# A nanobody against a winged helix-turn-helix protein

The surface this nanobody covers is mostly helical, with lysine, arginine and glutamate side chains set among leucines and isoleucines. It belongs to the target, an ArnR1-like winged helix-turn-helix domain-containing protein from Orenia metallireducens.

Target sequence: MNSFTSTFSSINESKILKCLYFSYQPNYIYRMKEKGFNKIDLLRTLEKALEHGLVQIDLHEYNSDKNIVCLTSKGKRYVESMLKDNVV

Starting nanobody: EVQLVESGGGLVQAGGSLRLSCAASGFTLSRATNYWYRQAPGKEREWVAAITKVGIIDYADSVKGRFTISRDNSKNTVYLQMNSLKPEDTAVYYCNVFRFYADGSEVNYWGQGTQVTVSS

Here is the predicted structure of the unmutated complex.
């Protein structure tokens, strides 16, 4: 089974990963919260992406909203593959 | 065997406070995302608060500023401090533990719930 299609198959999961791909760094978690995603979808997609090594999170000592989230090299390739599959 | 046991519910006057606890056995809470959900009579279960394994915290808009989620890893317990309670907060409150693993498997455990009743 293709792990990419089974792992992040919902439209909201795709949108969140694509948003990370196009975001400028540093991308603070509060900026992701401001994008209007369903809050549970955001939290679960980020945790799933962490488990798969697609994102890394640079932890702020006091304020989790100031955590910085970015795609890893693996995460960038995953999103680029996703974008390529949508070529007409 | 994984068990989640909620406690701390009860009857409280509007404006009051309660602290809910969810004690876990058979699973280390800090290795997953811990959620509080609630379900009022005649309504769908709704999300209230979350703390992820890496410590990202968020709240439903209806409770933000009034409720605080926290976790005590030494007691394997997650808490919900509920302040400035309103009659609209009346519900059964559920503890939930969720983790997605890289191999595609997941854990998704629920407690039995604790009743919170806020009187006007």
């Amino acid at each position: 089974m293709n792990s990419f299609t089974s792992t992040f198959s919902s439209i909201n999961e795709s949108k969140i990963l694509k948003c990370l791909y196009f975001s400028y760094q540093p991308n603070y978690i509060y900026r992701m919260k401001e994008k209007g995603f369903n809050k549970i979808d955001l939290l679960r997609t980020l945790e799933k992406a962490l488990e798969h090594g697609l994102v890394q999170i640079d932890l702020h000592e006091y304020n989790s909203d100031k955590n910085i989230v970015c795609l890893t090299s693996k995460g960038k390739r995953y999103v680029e593959s996703m974008l390529k599959d949508n070529v007409v | 065997e994984v068990q989640l046991v909620e406690s701390g519910g009860g009857l409280v006057q509007a404006g009051g406070s309660l602290r809910l606890s969810c004690a876990a056995s058979g699973f280390t809470l800090s290795r997953a995302t811990n959620y509080w959900y609630r379900q009022a009579p005649g309504k769908e279960r709704e999300w209230v608060a979350a703390i992820t394994k890496v410590g990202i915290i968020d709240y439903a808009d209806s409770v933000k500023g009034r409720f605080t989620i926290s976790r005590d890893n030494s007691k394997n317990t997650v808490y919900l401090q509920m302040n400035s309670l309103k009659p609209e907060d009346t519900a059964v409150y559920y503890c939930n533990v969720f983790r997605f693993y890289a191999d595609g498997s997941e854990v998704n455990y629920w407690g039995q719930g604790t009743q919170v009743t806020v009187s006007s």

Residues are numbered sequentially along each chain, not by an antibody scheme. At the start, the binder's CDR2 loop and nearby framework surround target Lys39, with CDR2 also reaching Lys33, Leu43 and Glu47. Its CDR3 loop lies along the target helix from Arg44 to His52. All structures and outcomes here are computational predictions, not laboratory measurements.

## CDR2 and the charged contacts

Does G55S improve, impair or maintain binding? It likely improves it. Binder Gly55 in CDR2 only grazes target Ser64, and serine grazes both Ser64 and Asn67. Such faint contacts explain little, though serine may steady the loop by being less flexible than glycine. G55S is carried forward in the running best.

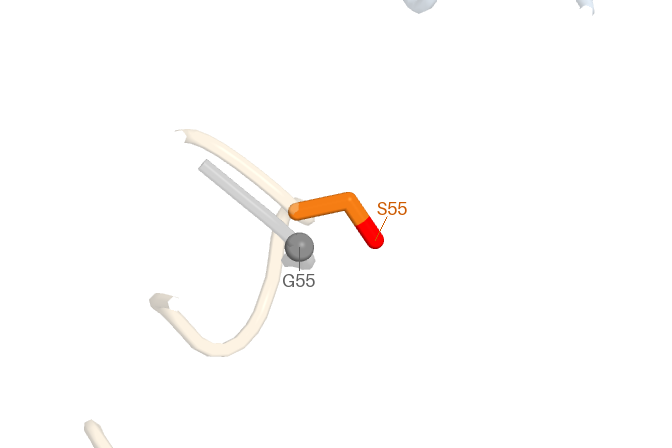
G55S, with the old residue gray and the new one orange; target residues, blue in the close-ups, are too distant to be drawn here. Only one of the repeated predictions is pictured each time, with dashes for its possible hydrogen bonds; the text counts only contacts that most of the models share.

What is the expected outcome of D58T? Probably much diminished binding. Binder Asp58 in CDR2 rests against target Lys33 and Lys39 and forms salt bridges with them. With threonine, the candidate cannot be placed reliably on the target, which suggests that these lysines need a negative partner.

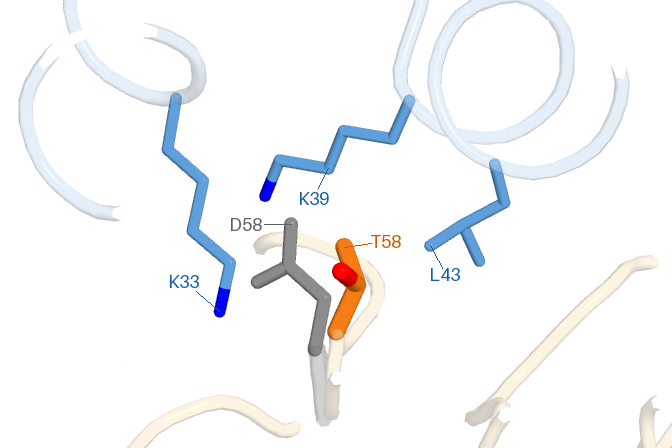
D58T beside target Lys33, Lys39 and Leu43.

Would you expect R99Y to destabilise the complex? Yes, it is predicted to be strongly destabilised. Binder Arg99 in CDR3 makes a salt bridge with target Glu51. Tyrosine offers a ring and a hydroxyl but no charge, and no dependable binding arrangement emerges, plausibly because that ion pair is gone.

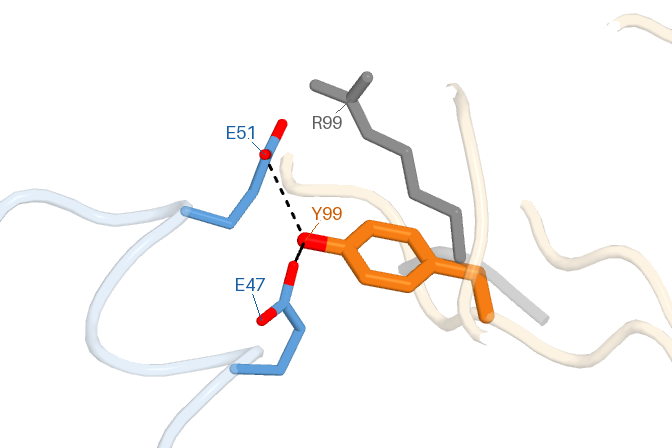
R99Y with target Glu47 and Glu51.

Is the binder improved by V54G? It appears not; predicted binding worsens sharply. Binder Val54 in CDR2 lies against target Leu50, while the glycine candidate has no convincing placement. Removing the side chain probably costs hydrophobic contact and may also loosen the loop.

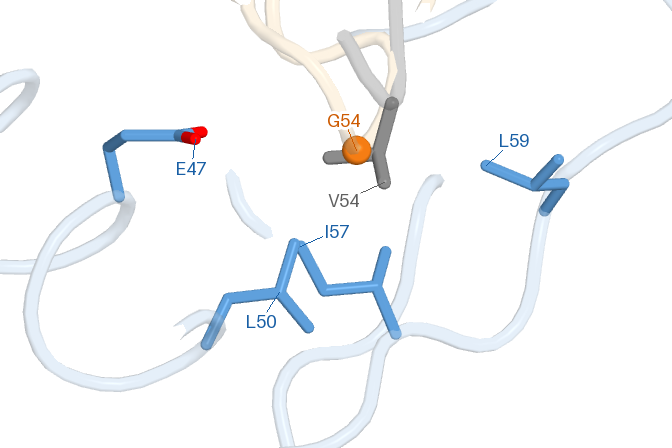
V54G among target Glu47, Leu50, Ile57 and Leu59.

## Around target Glu47 and Glu51

Is the Y101R candidate expected to keep, gain or lose binding? It is likely to lose some. Binder Tyr101 in CDR3 only brushes target Glu51, and arginine does the same, forming no salt bridge despite its complementary charge. Binder Phe100 gains contact with target Arg44, so the contacts do not account for the decline.

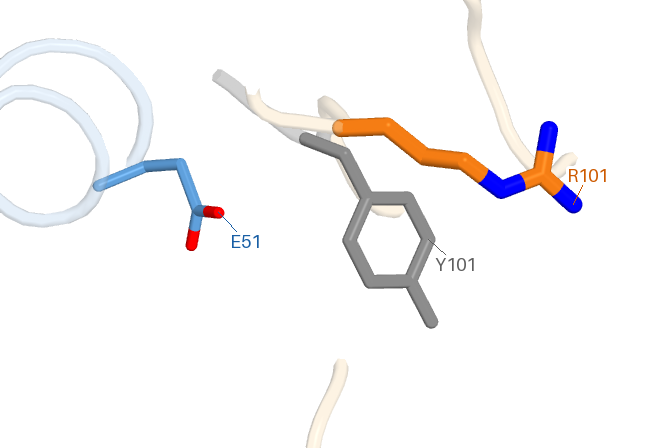
Y101R near target Glu51.

Does the K53S candidate hold onto the target as well as before? Yes, and it is predicted to hold better. Binder Lys53 in CDR2 leans on target Glu47 and pairs with Glu51. Serine gives up that salt bridge and hydrogen-bonds to Glu47, while binder Ala102 gains a backbone hydrogen bond to Glu51. A shorter side chain may let CDR3 settle against Glu51, which already has binder Arg99 as a charged partner. K53S joins G55S in the running best.

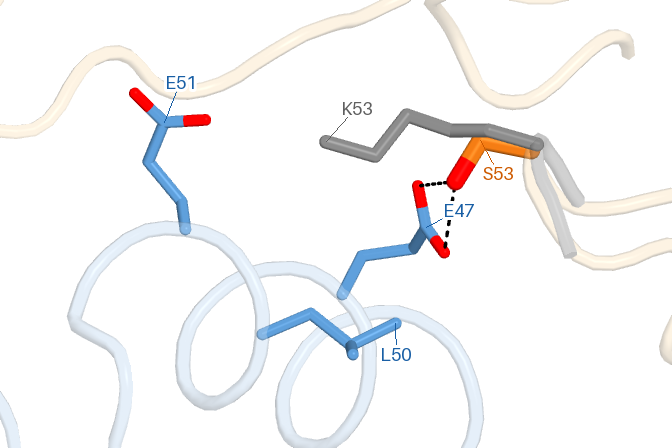
K53S with target Glu47, Leu50 and Glu51.

Will A102S improve, impair or maintain binding? It likely maintains it. Binder residue 102 keeps its backbone hydrogen bond to target Glu51, as suits a bond that needs no particular side chain. Serine adds some packing against Glu51 without evident benefit, and the running best keeps alanine.

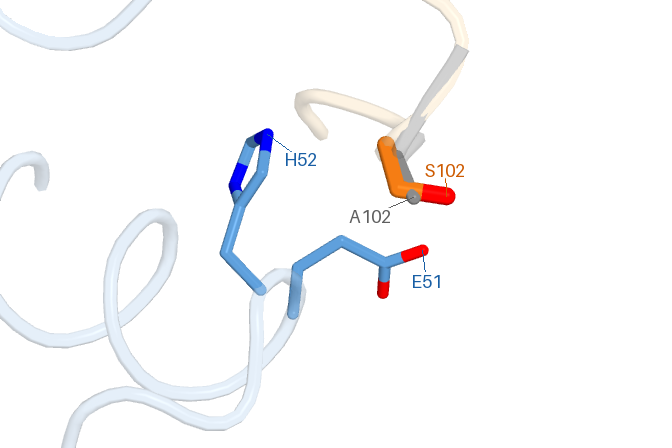
A102S beside target Glu51 and His52.

What binding outcome is expected from T33N? Probably a large loss. Binder Thr33 in CDR1 has only marginal contact with target Glu47, yet asparagine leaves the complex without a trustworthy structure. That light contact does not explain the result, although threonine's compact, branched shape may matter locally.

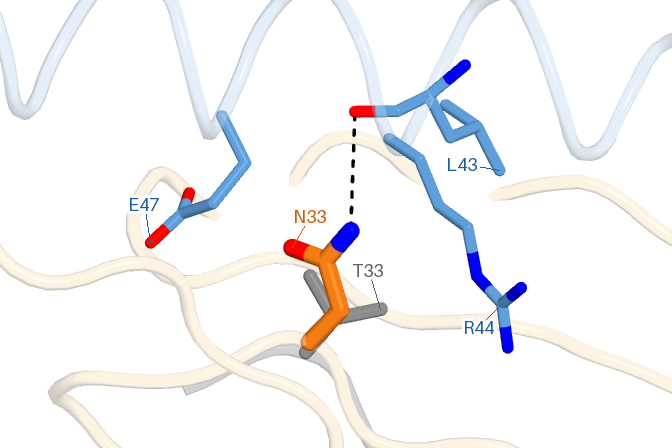
T33N near target Leu43, Arg44 and Glu47.

Is S53H likely to destabilise the complex? Yes, severely, according to the prediction. Binder Ser53 hydrogen-bonds to target Glu47, and with histidine no reliable docking is found. Since this position accommodates both a small serine and a flexible lysine, the difficulty may be the rigid bulk of a ring.

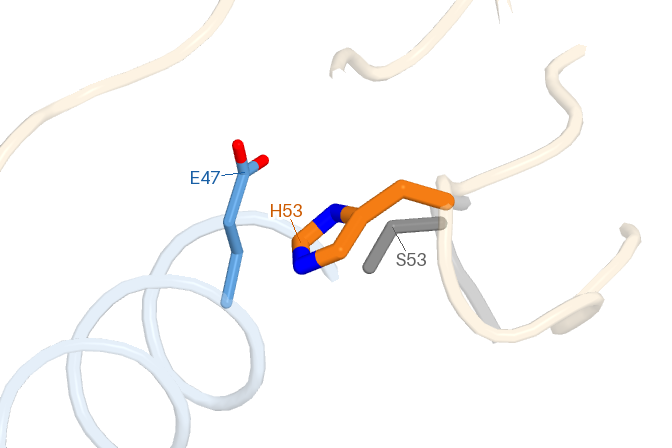
S53H next to target Glu47.

Does T33Y make a better binder? Apparently not; modelled binding is far worse. Where binder Thr33 scarcely reaches target Glu47, tyrosine presses against Leu43, Arg44 and Glu47. Binder Phe100 also gains contact with target Glu47 and Glu51, while binder Thr52 loses Glu47. The added packing gives no clear reason for the drop, but together with T33N it suggests that threonine fits here in a way these larger residues do not.

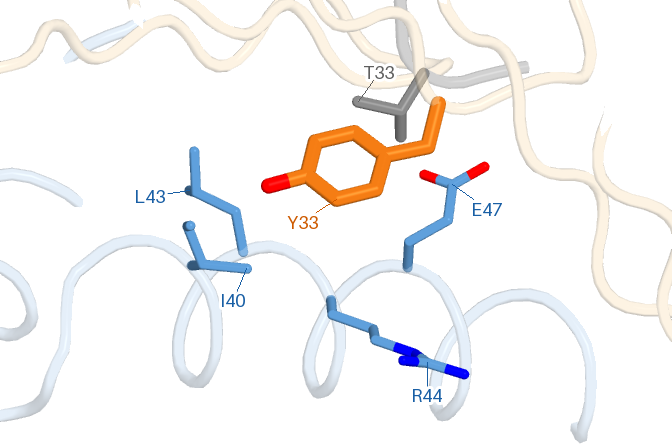
T33Y among target Ile40, Leu43, Arg44 and Glu47.

Should the Y101G candidate keep, gain or lose binding? It is expected to lose some. Tyrosine and glycine alike only skim target Glu51 and His52, although binder Thr52 loses its packing against target Glu47. As arginine also does worse here, binder Tyr101 may help to shape CDR3 more than to grip the target.

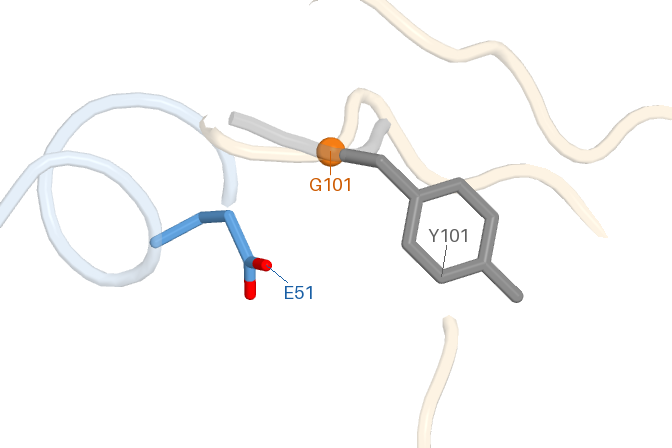
Y101G near target Glu51.

## From target Lys33 to Arg44

Does the D58S candidate hold on as well as the running best? No, it is predicted to hold far less well. In the running best, binder Asp58 contacts target Lys33 and Lys39, with a salt bridge to Lys39. Serine, like threonine earlier, yields no credible complex. A neutral hydroxyl seems unable to stand in for the carboxylate.

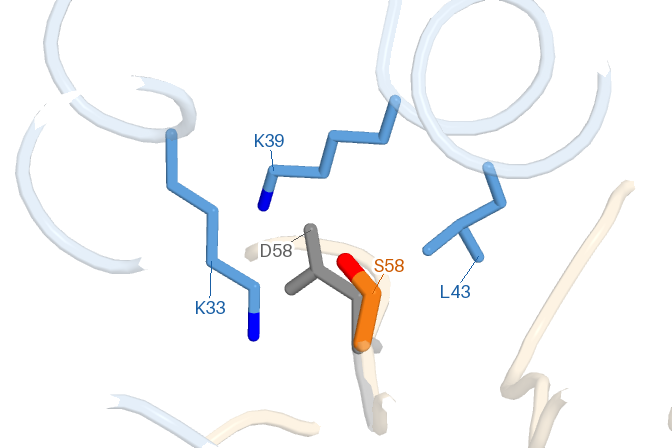
D58S beside target Lys33, Lys39 and Leu43.

Would you estimate that F98D improves, impairs or maintains binding? It likely improves it greatly. Binder Phe98 in CDR3 lies against target Arg44, whereas aspartate forms a salt bridge with it. Nearby, binder Phe100 gains packing against target Arg44, Glu47 and Glu51. Binder Tyr35 loses its hydrogen bond to Arg44 and binder Thr52 its contact with Glu47, but the charge pair and the better-seated ring appear to outweigh those losses. F98D is carried forward with G55S and K53S.

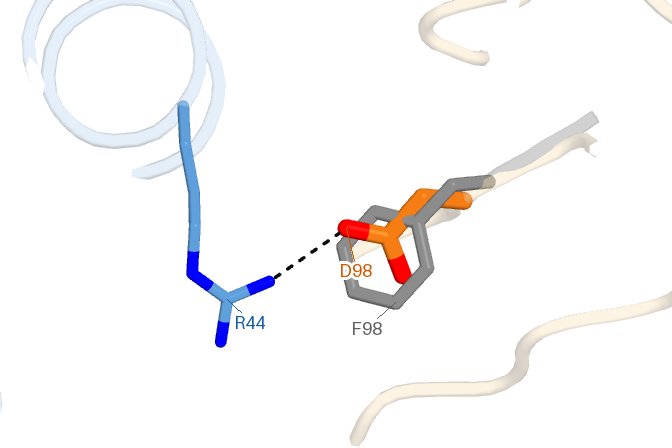
F98D next to target Arg44.

What is the expected effect of T52I? Probably much weaker binding. Binder Thr52 in CDR2 sits against target Leu43, a hydrophobic neighbour that might seem to suit isoleucine. Yet the candidate cannot be positioned with any certainty. The space may be too tight, or the threonine hydroxyl may support the loop.

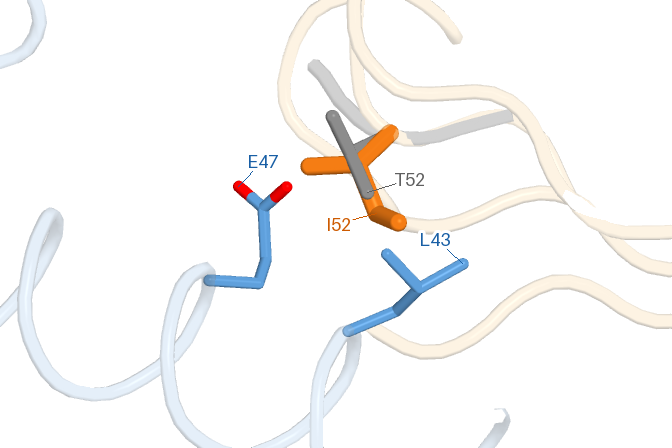
T52I laid onto the earlier design's pose, with target Leu43 and Glu47.

Would you expect D98Y to destabilise the complex? Yes, the computed loss of stability is large. Tyrosine trades binder Asp98's salt bridge with target Arg44 for simple packing, and binder Phe100 loses contact with Arg44, Glu47 and Glu51. The earlier contacts of binder Tyr35 and Thr52 return, and binder Val54 gains a backbone hydrogen bond to target Asn67, without making up the difference. This near reversal of F98D supports the inference that Arg44 prefers an acid at position 98 to an aromatic ring.

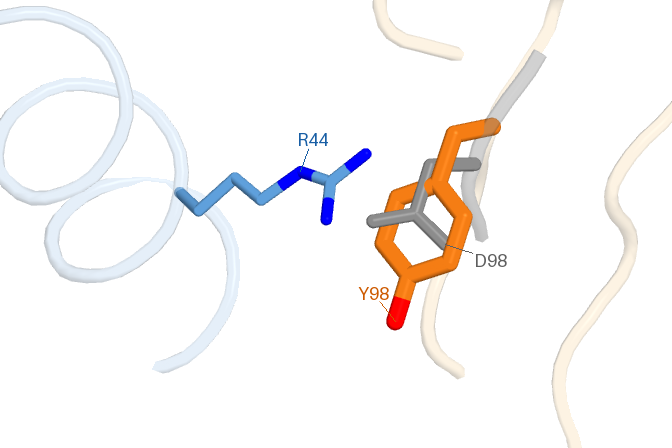
D98Y next to target Arg44.

## The helix face around target Lys48

Is the binder improved by F100Y? It appears not; predicted binding worsens. Binder Phe100 lies across target Arg44, Glu47, Lys48 and Glu51, whose side-chain carbons can offer a nonpolar surface. Tyrosine adds a hydrogen bond to Arg44 but loses contact with Glu51. Elsewhere, binder Val54 gains packing against target Leu50, and binder Ala102 a backbone hydrogen bond to target His52. The hydroxyl may shift the ring or be costly to bury, offsetting these gains.

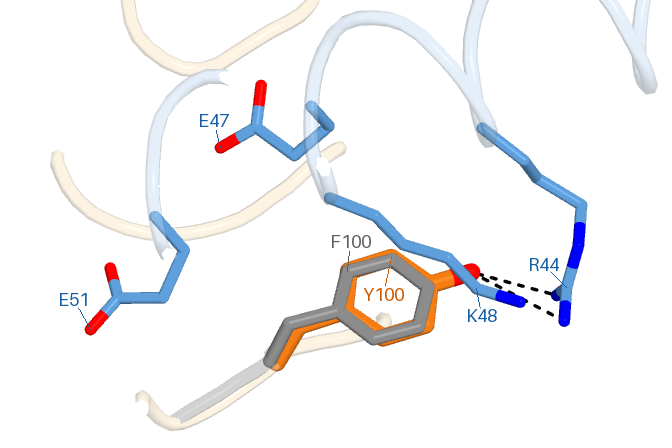
F100Y with target Arg44, Glu47, Lys48 and Glu51.

With F100W, is the binder expected to keep, gain or lose binding? It is likely to lose a great deal. Tryptophan retains phenylalanine's contacts with target Lys48 and Glu51 but not those with Arg44 and Glu47. The larger ring system probably cannot lie along the helix in the same way.

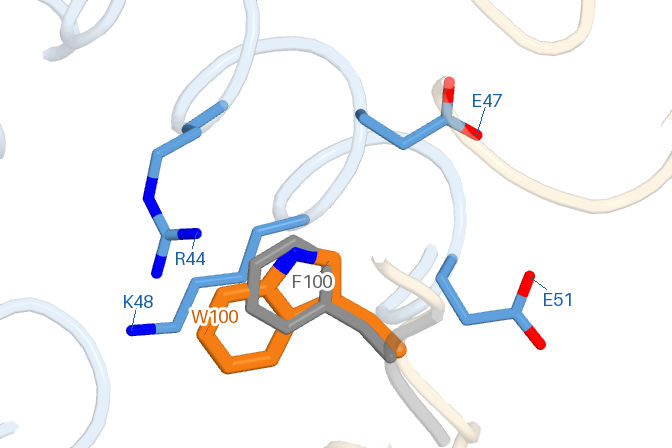
F100W with target Arg44, Glu47, Lys48 and Glu51.

Does the F100R candidate still hold the target as well as before? No, its predicted hold is far weaker. Replacing binder Phe100 with arginine leaves no well-defined complex. Although target Glu47 and Glu51 are close, so are Arg44 and Lys48, and their repulsion may compound the loss of the ring's packing.

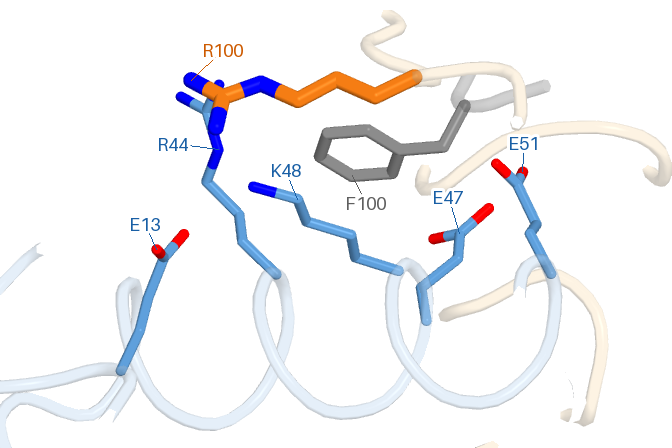
F100R among target Glu13, Arg44, Glu47, Lys48 and Glu51.

## The whole interface

The best design overall carries K53S, G55S and F98D. It is predicted to bind far better than the starting nanobody, and its interface is modelled with confidence.

Final sequence: EVQLVESGGGLVQAGGSLRLSCAASGFTLSRATNYWYRQAPGKEREWVAAITSVSIIDYADSVKGRFTISRDNSKNTVYLQMNSLKPEDTAVYYCNVDRFYADGSEVNYWGQGTQVTVSS

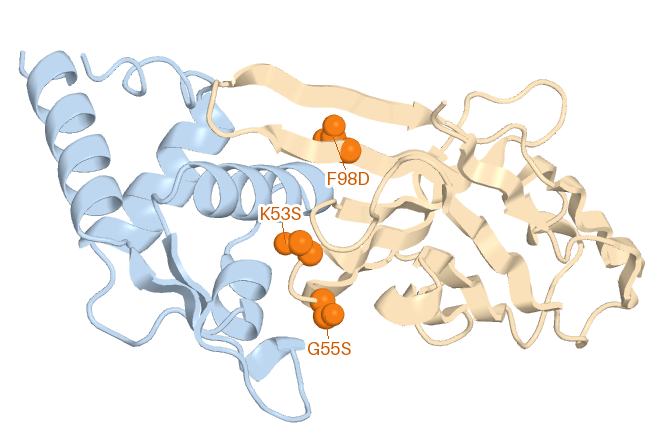
The final complex, with the target pale blue, the binder pale orange and the side chains changed by K53S, G55S and F98D as orange spheres.

The predictions favor a binder that meets this target's charges at specific places. They call for an acid at binder position 58 facing target Lys39, another at 98 facing Arg44, and arginine at 99 facing Glu51. Binder Asp61 and Glu106 also pair with Lys39 and Arg44 respectively, though no mutation tests them.

Between these charges, the predictions favor compact side chains. In the final model, binder Thr33 and Ser53 hydrogen-bond to target Glu47, and binder Ser55 makes a backbone hydrogen bond to target Ser64. Binder Thr52 and Val54 rest on target Leu43 and Leu59 respectively. In CDR3, phenylalanine is the best of the residues tried at 100 for covering the helix, and tyrosine is preferred at 101 despite its light contact.

The changes to avoid, as modelled, are removing the charge at binder positions 58, 98 or 99, enlarging 33, 52 or 100, placing a ring at 53, and cutting 54 or 101 down to glycine.